Engineer: The target is a TolB-like six-bladed beta-propeller from Phytophthora cactorum, possibly one domain of the protein.

Target: MNNESDAVLYAGDPGSGNERLSARFINANAIALNPDDDLFILDGRQRKILKITGDNTSTFASFNTLSEYLNDITVDFSGNVYLTDGQSNSIFKMDSFGNISTFVYINKSDGAQFNPVGVAVDSADNVYTTDWNRVLKFTQNGTMTVVAGTETYGYADGVGEAAVFCLPKSLTVGSDGDLYVADTYNNCIRKISLTTNAVTT

Starting binder: MKEQREITPEEALEVLQDFADNEDEDVEIDIYEDEDGRAVIDYEGVEYILLASSKQSAMLVDIAQNMGFSLVEDFIEQARLIFGL

Modelled complex:
């Protein structure tokens, strides 16, 4: 892409006041879609989650008590929102009424503290996150498992802990039910079979 | 213009450890990318320019900007792993 790109403005108004279709964003750093194609936007500087439904923009939630350094947002099929916060070592869950609770908090006694960055949810409401060089899975009843990766920075395909990542920062569950990971500092997308935990490129 | 000094990864870990050892003494640290894509550690009036690969530099700046320095010992351990030390 160069100066001849045909990108169009979908929402927001860079550097001026609000117009149709948009709220003003200050630092929109993550987005998510629900099954109804409503767009959720995490604006960390405003400490807000905005929701766009059709042509309408509204504030879905404000979180003046949380860090402005929230990393990522995702939405499950029931409309619950999940937010990752590496600074508080937490994943937060927000229901469709805007009520916030702590979904996961981990305080490790050794090693690096829990640092969730990317977050995604599958159709069974399992929550997946990146934590340094690992991909973790959390069930709604609080069970945590390591899907793949170790503490080591690098690159290797393999099953579970035989796989190695380099600071992956984003992930999503595909329509095939498998996990796709942006392995940021390896400059590639990794695929994880969620039935075998096999990581391929 | 601040004093500038080029440092190795090992020297960078020493600067970071000095910050950690003096964190409650009202000292400040910042880590950012300069115009040439190098990581700069700005500490106590000196800009320390990291002599590392572009990948190592980008990763150090990334984790500094995402996690900050509230867990400085975790940051130092990640820096060590990134440098292979």
């Amino acid at each position: 892409m160069n100066n001849e790109s045909d990108a169009v403005l979908y929402a927001g108004d860079p550097g001026s006041g609000n117009e149709r279709l948009s709220a003003r964003f200050i630092n929109a750093n993550a987005i998510a879609l629900n099954p109804d194609d409503d767009l959720f936007i995490l604006d960390g500087r405003q400490r807000k989650i905005l929701k766009i439904t059709g042509d309408n923009t509204s504030t879905f939630a404000s979180f003046n008590t949380l860090s402005e350094y929230l990393n990522d947002i995702t939405v499950d099929f029931s409309g619950n929102v999940y937010l990752t916060d590496g600074q508080s070592n937490s994943i937060f869950k927000m229901d469709s009424f805007g009520n916030i609770s702590t979904f996961v908090y981990i305080n490790k006694s050794d090693g690096a503290q829990f640092n969730p960055v990317g977050v995604a949810v599958d159709s069974a409401d399992n929550v997946y996150t990146t934590d340094w060089n690992r991909v973790l899975k959390f069930t709604q009843n609080g069970t945590m498992t390591v899907v793949a990766g170790t503490e080591t920075y690098g690159y290797a395909d393999g099953v579970g802990e035989a796989a190695v990542f380099c600071l992956p920062k984003s992930l999503t569950v595909g329509s095939d039910g498998d996990l796709y990971v942006a392995d940021t500092y390896n400059n590639c997308i990794r695929k994880i079979s969620l039935t075998t935990n096999a990581v391929t490129t | 213009m601040k004093e500038q000094r080029e440092i190795t990864p090992e020297e960078a870990l020493e600067v970071l450890q000095d910050f950690a050892d003096n964190e409650d003494e009202d000292v400040e640290i910042d880590i950012y990318e300069d115009e040439d894509g190098r990581a700069v550690i700005d500490y106590e009036g000196v800009e320390y320019i990291l002599l590392a690969s572009s990948k190592q530099s980008a990763m150090l700046v990334d984790i500094a900007q995402n996690m900050g320095f509230s867990l400085v010992e975790d940051f130092i351990e990640q820096a060590r792993l990134i440098f292979g030390l």

How does this 85-residue minibinder sit?

Analyst: Every structure and outcome here is computed rather than measured. Residues numbered up to 85 in our discussion are the binder's; higher ones are the target's. On helix 2, Lys55, Met59 and Asp62 meet Tyr185, and Asp62 forms a salt bridge with Lys169. Ile63 and the following loop's Met67 rest against Trp132. On helix 3, Gln78, Leu81 and Ile82 gather around Tyr153.

Engineer: Ala64, on helix 2, has no steady target contact. Is Ala64 to Phe a predicted improvement or regression?

Analyst: An improvement, making it the incumbent. Phe64 makes no steady contact either, but the loop changes: Met67 gains Asn115, Phe69 gains Trp132, and Ser70 hydrogen-bonds to Gln113, while some other packing disappears. The effect is presumably indirect.

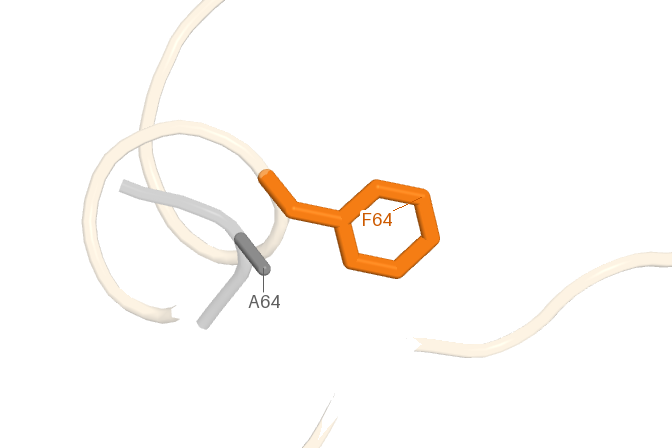
Ala64 to Phe, with no target residue near enough to draw; close-ups show old side chains gray, new ones orange and target residues blue. In every panel, a dashed line is a polar contact in that particular model; only those that persist from model to model count as bonds in the text.

Engineer: Do Lys55 to Arg, Met59 to Phe, Gln65 to Leu and Asp74 to Gly together gain affinity? Lys55 and Met59 touch Tyr185, Gln65 has no steady partner, and Asp74 now hydrogen-bonds to Gly111's backbone.

Analyst: No, predicted affinity falls sharply. No reliable binding arrangement emerges, and the four mutations cannot be judged separately.

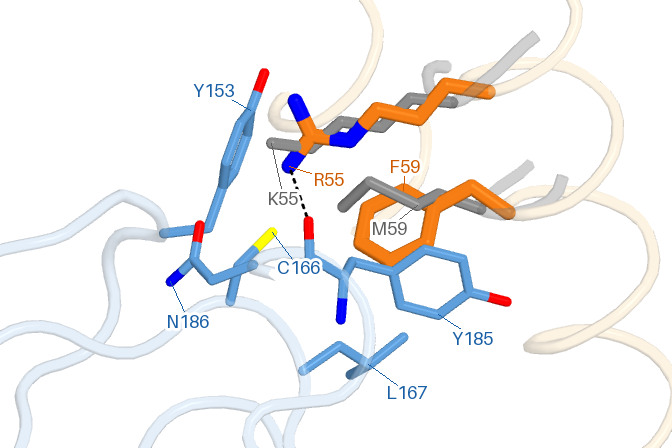
Met59 to Phe and Lys55 to Arg, near Tyr153, Leu167 and Tyr185.

Engineer: Ala58, on helix 2, only grazes Tyr185. Could Ala58 to Leu cost some grip?

Analyst: No, the modelled grip stays about the same, so Ala remains. Leucine also just brushes Tyr185, suggesting extra bulk finds little to hold.

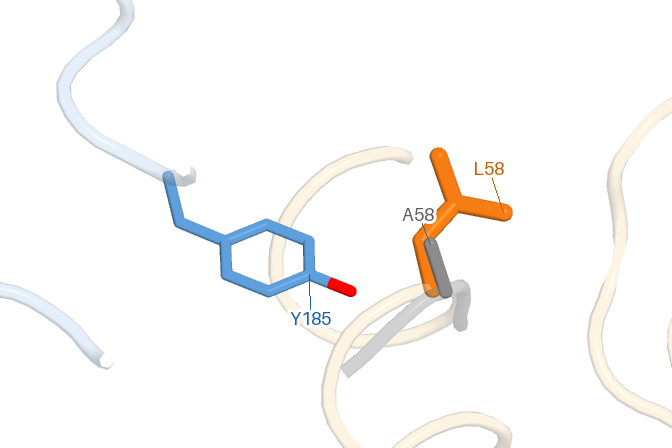
Ala58 to Leu beside Tyr185.

Engineer: Tell me what Lys55 to Val, Met59 to Tyr, Met67 to Ile and Asp74 to Tyr do to affinity. The originals' partners include Tyr185, Tyr153, Trp132 and Gly111, respectively.

Analyst: They lower predicted affinity greatly, leaving the binder without a credible placement. With four contacts altered at once, the cause is unresolved.

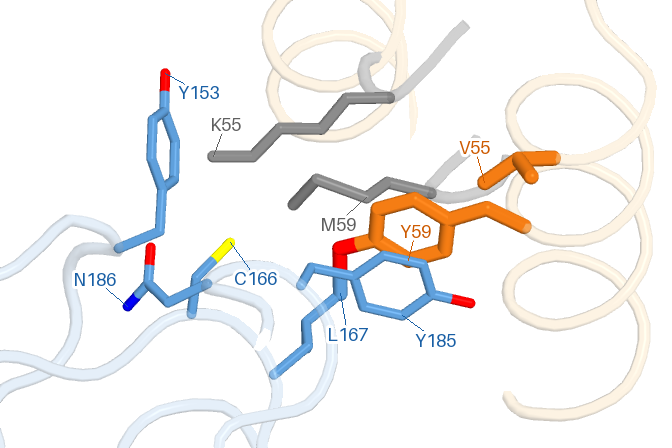
Met59 to Tyr and Lys55 to Val, near Tyr153, Leu167 and Tyr185.

Engineer: Met67 lies against Asn115 and Trp132. Would Met67 to Tyr likely compromise the hold?

Analyst: Unlikely; the predicted hold tightens, and this becomes the incumbent. Tyr67 keeps both partners and adds Leu167, while Asn66 and Ser70 gain hydrogen bonds to Asn115 and Gly111. The broad ring probably fills this largely hydrophobic patch and steadies the loop.

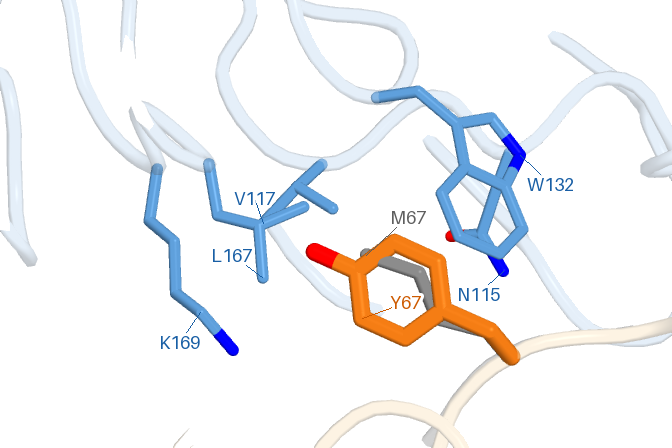
Met67 to Tyr among Asn115, Trp132 and Leu167.

Engineer: Consider Ala58 to Asp, Leu81 to Met, Ile82 to Val and Gly84 to Glu. Ala58 skims Tyr185, Leu81 and Ile82 touch Tyr153, and Gly84 has no steady contact. Improvement or regression?

Analyst: A predicted improvement, and all four carry forward. Met81 reaches Thr152 as well as Tyr153, Val82 retains Tyr153, and Asp58 and Glu84 add no firm contacts. Ile63 gains Tyr153 and Leu167. Packing around Tyr153 may be snugger, but no single mutation earns the credit.

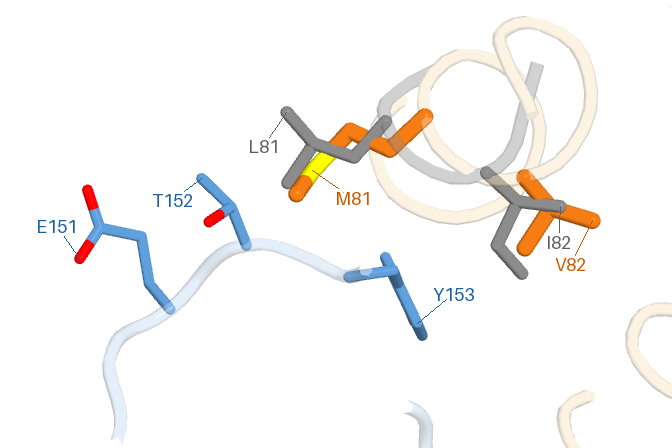
Leu81 to Met and Ile82 to Val beside Thr152 and Tyr153.

Engineer: Tyr67 spans Asn115, Trp132 and Leu167. Is Tyr67 to Val a gain-of-affinity mutation?

Analyst: No, computed affinity drops steeply. Valine misses Leu167, and the backbone hydrogen bonds from Asn66 to Asn115 and Gly68 to Gln113 vanish. It seems too short to support the loop.

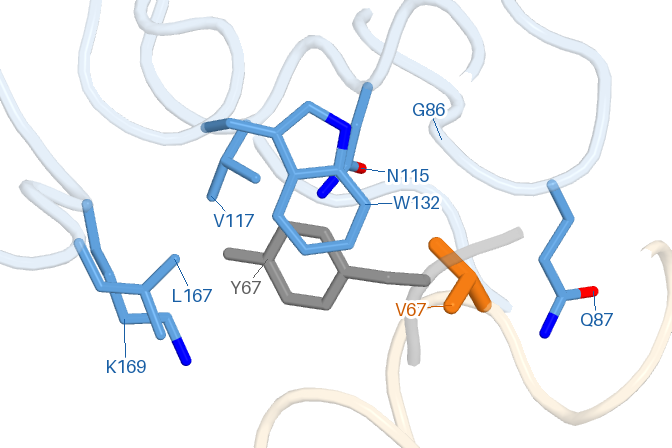
Tyr67 to Val near Asn115, Trp132 and Leu167.

Engineer: Could Phe69 to Asp, Asp74 to Lys, Gln78 to Phe and Leu85 to Phe cost grip? Phe69 touches Ala112 and Trp132, Asp74 bonds to Gly111, and Gln78 and Leu85 meet Tyr153.

Analyst: Yes, the predicted grip loosens drastically, with no trustworthy pose. Lost aromatic packing and hydrogen bonds could both contribute.

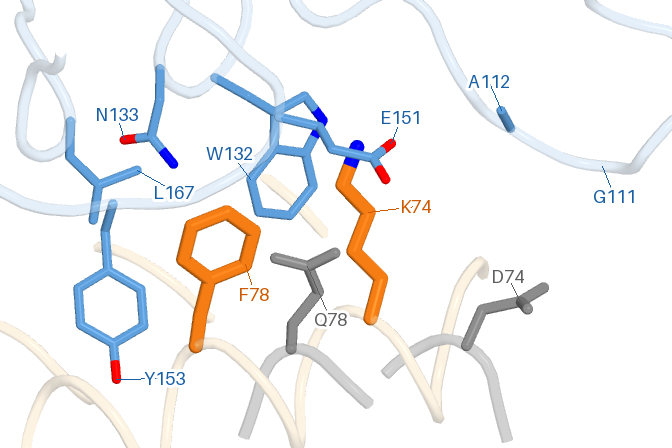
Gln78 to Phe and Asp74 to Lys, near Gly111, Trp132 and Tyr153.

Engineer: Tell me what Asp74 to Lys does alone, given that helix 3 aspartate's bond to Gly111.

Analyst: It lowers predicted affinity. Lysine still touches Gly111, but the hydrogen bond goes, as do those from Asn66 and Gly68. Aspartate can accept a bond from a backbone NH and lysine's amine cannot, which may explain it.

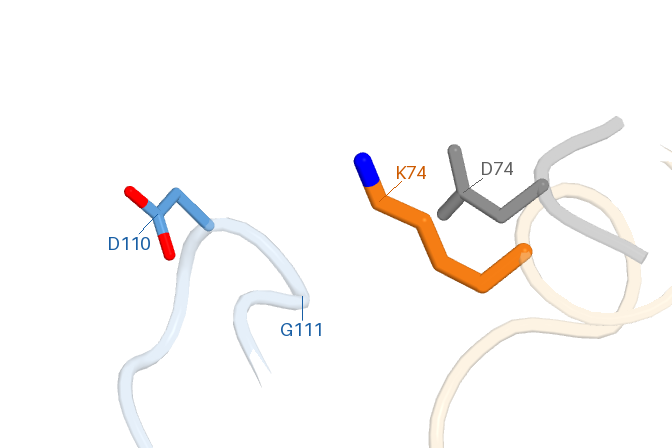
Asp74 to Lys beside Asp110 and Gly111.

Engineer: In the loop, Phe69 rests on Ala112 and Trp132. Would Phe69 to Tyr compromise the hold?

Analyst: Unlikely; the modelled hold is about the same, and Phe stays. Tyrosine only brushes Gly111, Ala112 and Gln113. The contacts don't explain why losing that packing costs so little.

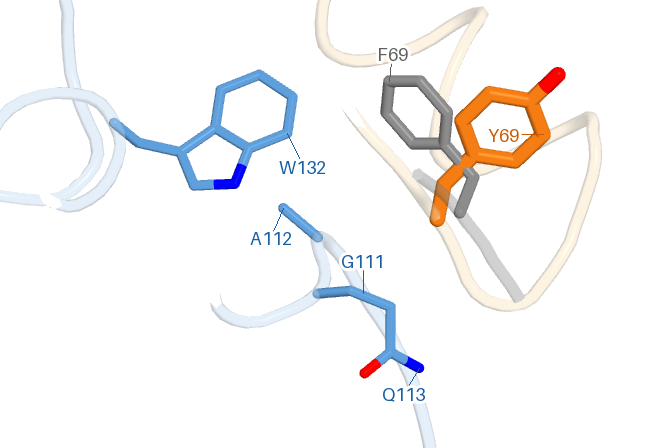
Phe69 to Tyr near Gly111, Ala112, Gln113 and Trp132.

Engineer: Val82 sits against Tyr153. Is Val82 to Tyr an improvement or a regression?

Analyst: A large predicted regression. Tyr82 adds Trp132, Leu167 and a hydrogen bond to Asn133, but the binder shifts, and Met59 and Ile63 lose Tyr153. The ring probably wedges into a space better suited to valine or isoleucine.

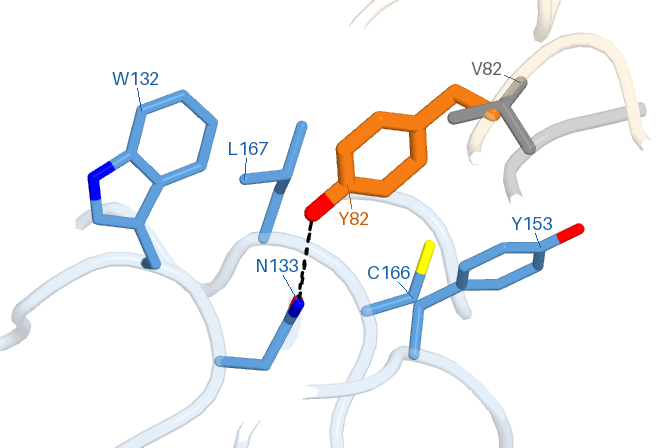
Val82 to Tyr among Trp132, Asn133, Tyr153 and Leu167.

Engineer: Lys55 lies along Tyr185 and hydrogen-bonds to its backbone. Does Lys55 to Glu gain affinity?

Analyst: No, it reduces predicted affinity. Glu55 makes no steady contact, and Ser70 loses contacts with Asp110 and Gly111. Glutamate is shorter and cannot donate to a backbone carbonyl, as lysine presumably does.

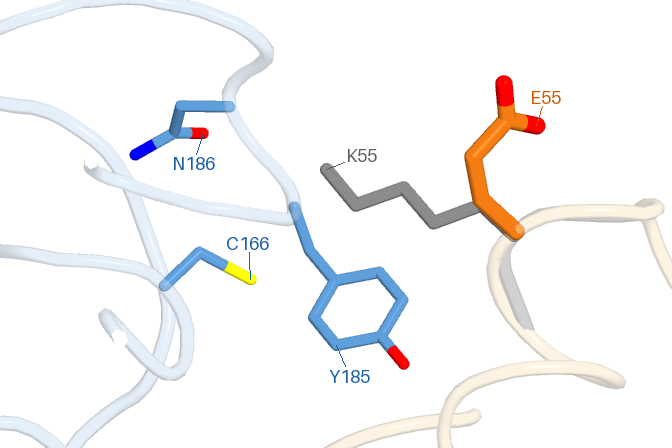
Lys55 to Glu near Cys166, Tyr185 and Asn186.

Engineer: Gln78 touches Trp132 and Tyr153, hydrogen-bonding to the latter. Could Gln78 to Leu cost grip?

Analyst: Yes, the predicted grip loosens severely, and no dependable pose remains. Leucine is similar in size but cannot hydrogen-bond through its side chain, so the amide probably helps locate helix 3.

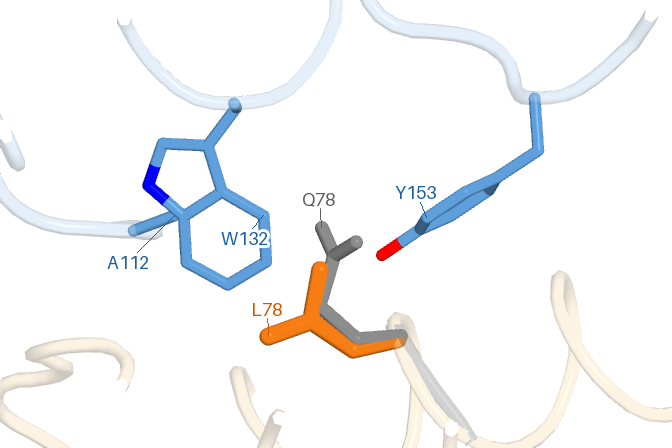
Gln78 to Leu, overlaid on the earlier pose, near Ala112, Trp132 and Tyr153.

Engineer: Met59 nestles among Tyr153, Cys166 and Tyr185. Tell me what Met59 to Phe does by itself.

Analyst: It lowers predicted affinity markedly. Phe59 keeps those partners and adds Leu167, but Ile63 loses Tyr153 and Leu167, and Asn66 loses its bond. A rigid ring may displace neighbours that flexible methionine accommodates.

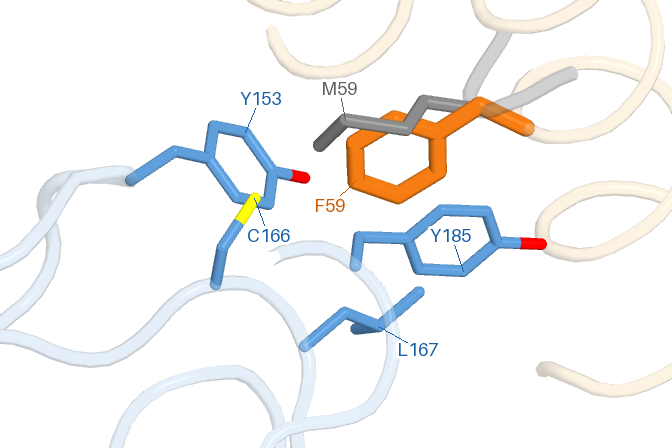
Met59 to Phe among Tyr153, Cys166, Leu167 and Tyr185.

Engineer: Would Asp62 to Trp, Tyr67 to Asn, Phe69 to Trp and Gln78 to Thr compromise the hold? Asp62 pairs with Lys169, the two rings touch Trp132, and Gln78 bonds to Tyr153.

Analyst: Yes, the predicted hold weakens greatly. Trp62 packs against Val117, Leu167 and Lys169 without the salt bridge. Asn67 bonds to Gly86 and Asn115 but loses Leu167. Trp69 keeps Trp132, and Thr78 scarcely reaches its partners. Any of these could contribute.

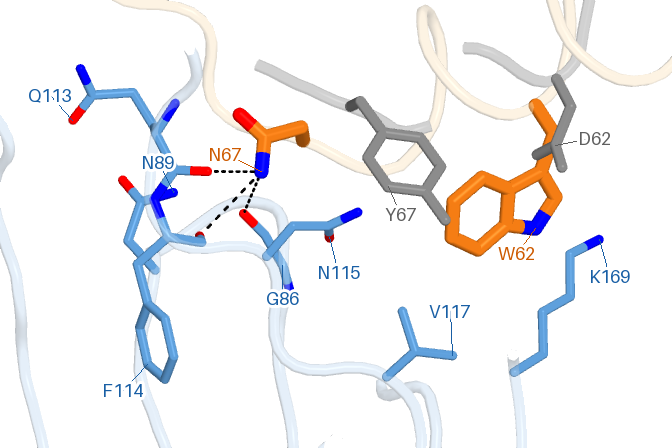
Tyr67 to Asn and Asp62 to Trp, near Gly86, Asn115, Val117 and Lys169.

Engineer: Besides its Lys169 salt bridge, Asp62 hydrogen-bonds to Tyr185. Is Asp62 to Tyr an improvement or a regression?

Analyst: A predicted regression. Tyr62 merely leans on Lys169, which apparently cannot replace both polar interactions.

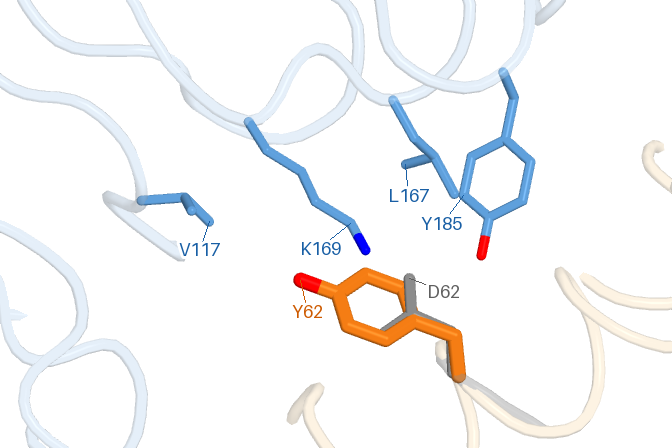
Asp62 to Tyr near Lys169 and Tyr185.

Engineer: Which candidate is best overall?

Analyst: The incumbent carrying Ala58 to Asp, Ala64 to Phe, Met67 to Tyr, Leu81 to Met, Ile82 to Val and Gly84 to Glu. It is predicted to bind far better than the start, with a confidently modelled interface.

Its sequence: MKEQREITPEEALEVLQDFADNEDEDVEIDIYEDEDGRAVIDYEGVEYILLASSKQSDMLVDIFQNYGFSLVEDFIEQARMVFEL

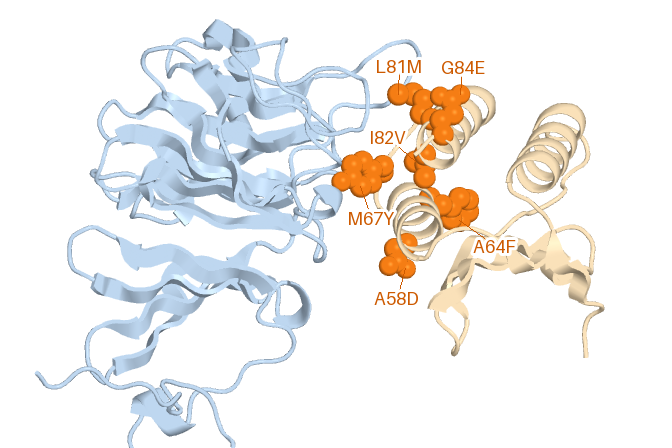
The final complex, target pale blue and binder pale orange, with side chains that differ from the start as orange spheres.

Engineer: What does this target want from a binder?

Analyst: The predictions favor fitted hydrophobic packing over the target's Trp132, Tyr153 and Leu167: flexible Met59, aliphatic Ile63, a broad ring at 67 and a compact side chain at 82, with Met81 and Leu85 also against Tyr153. Phe64 seems to help indirectly, and position 69 accepts Phe or Tyr.

They also favor specific polar partners: Lys55 for Tyr185's backbone, Asp62 for Lys169 and Tyr185, Asp74 for Gly111's backbone, and Gln78 for Tyr153. The binder's loop and adjoining Asn66 add hydrogen bonds along the target's Lys108 to Asn115 stretch.

They argue against rings at 59 or 82, a short side chain at 67, charge reversal at 55 or 74, and trading the polar groups at 62 or 78 for packing alone, even when a replacement touches more of the target.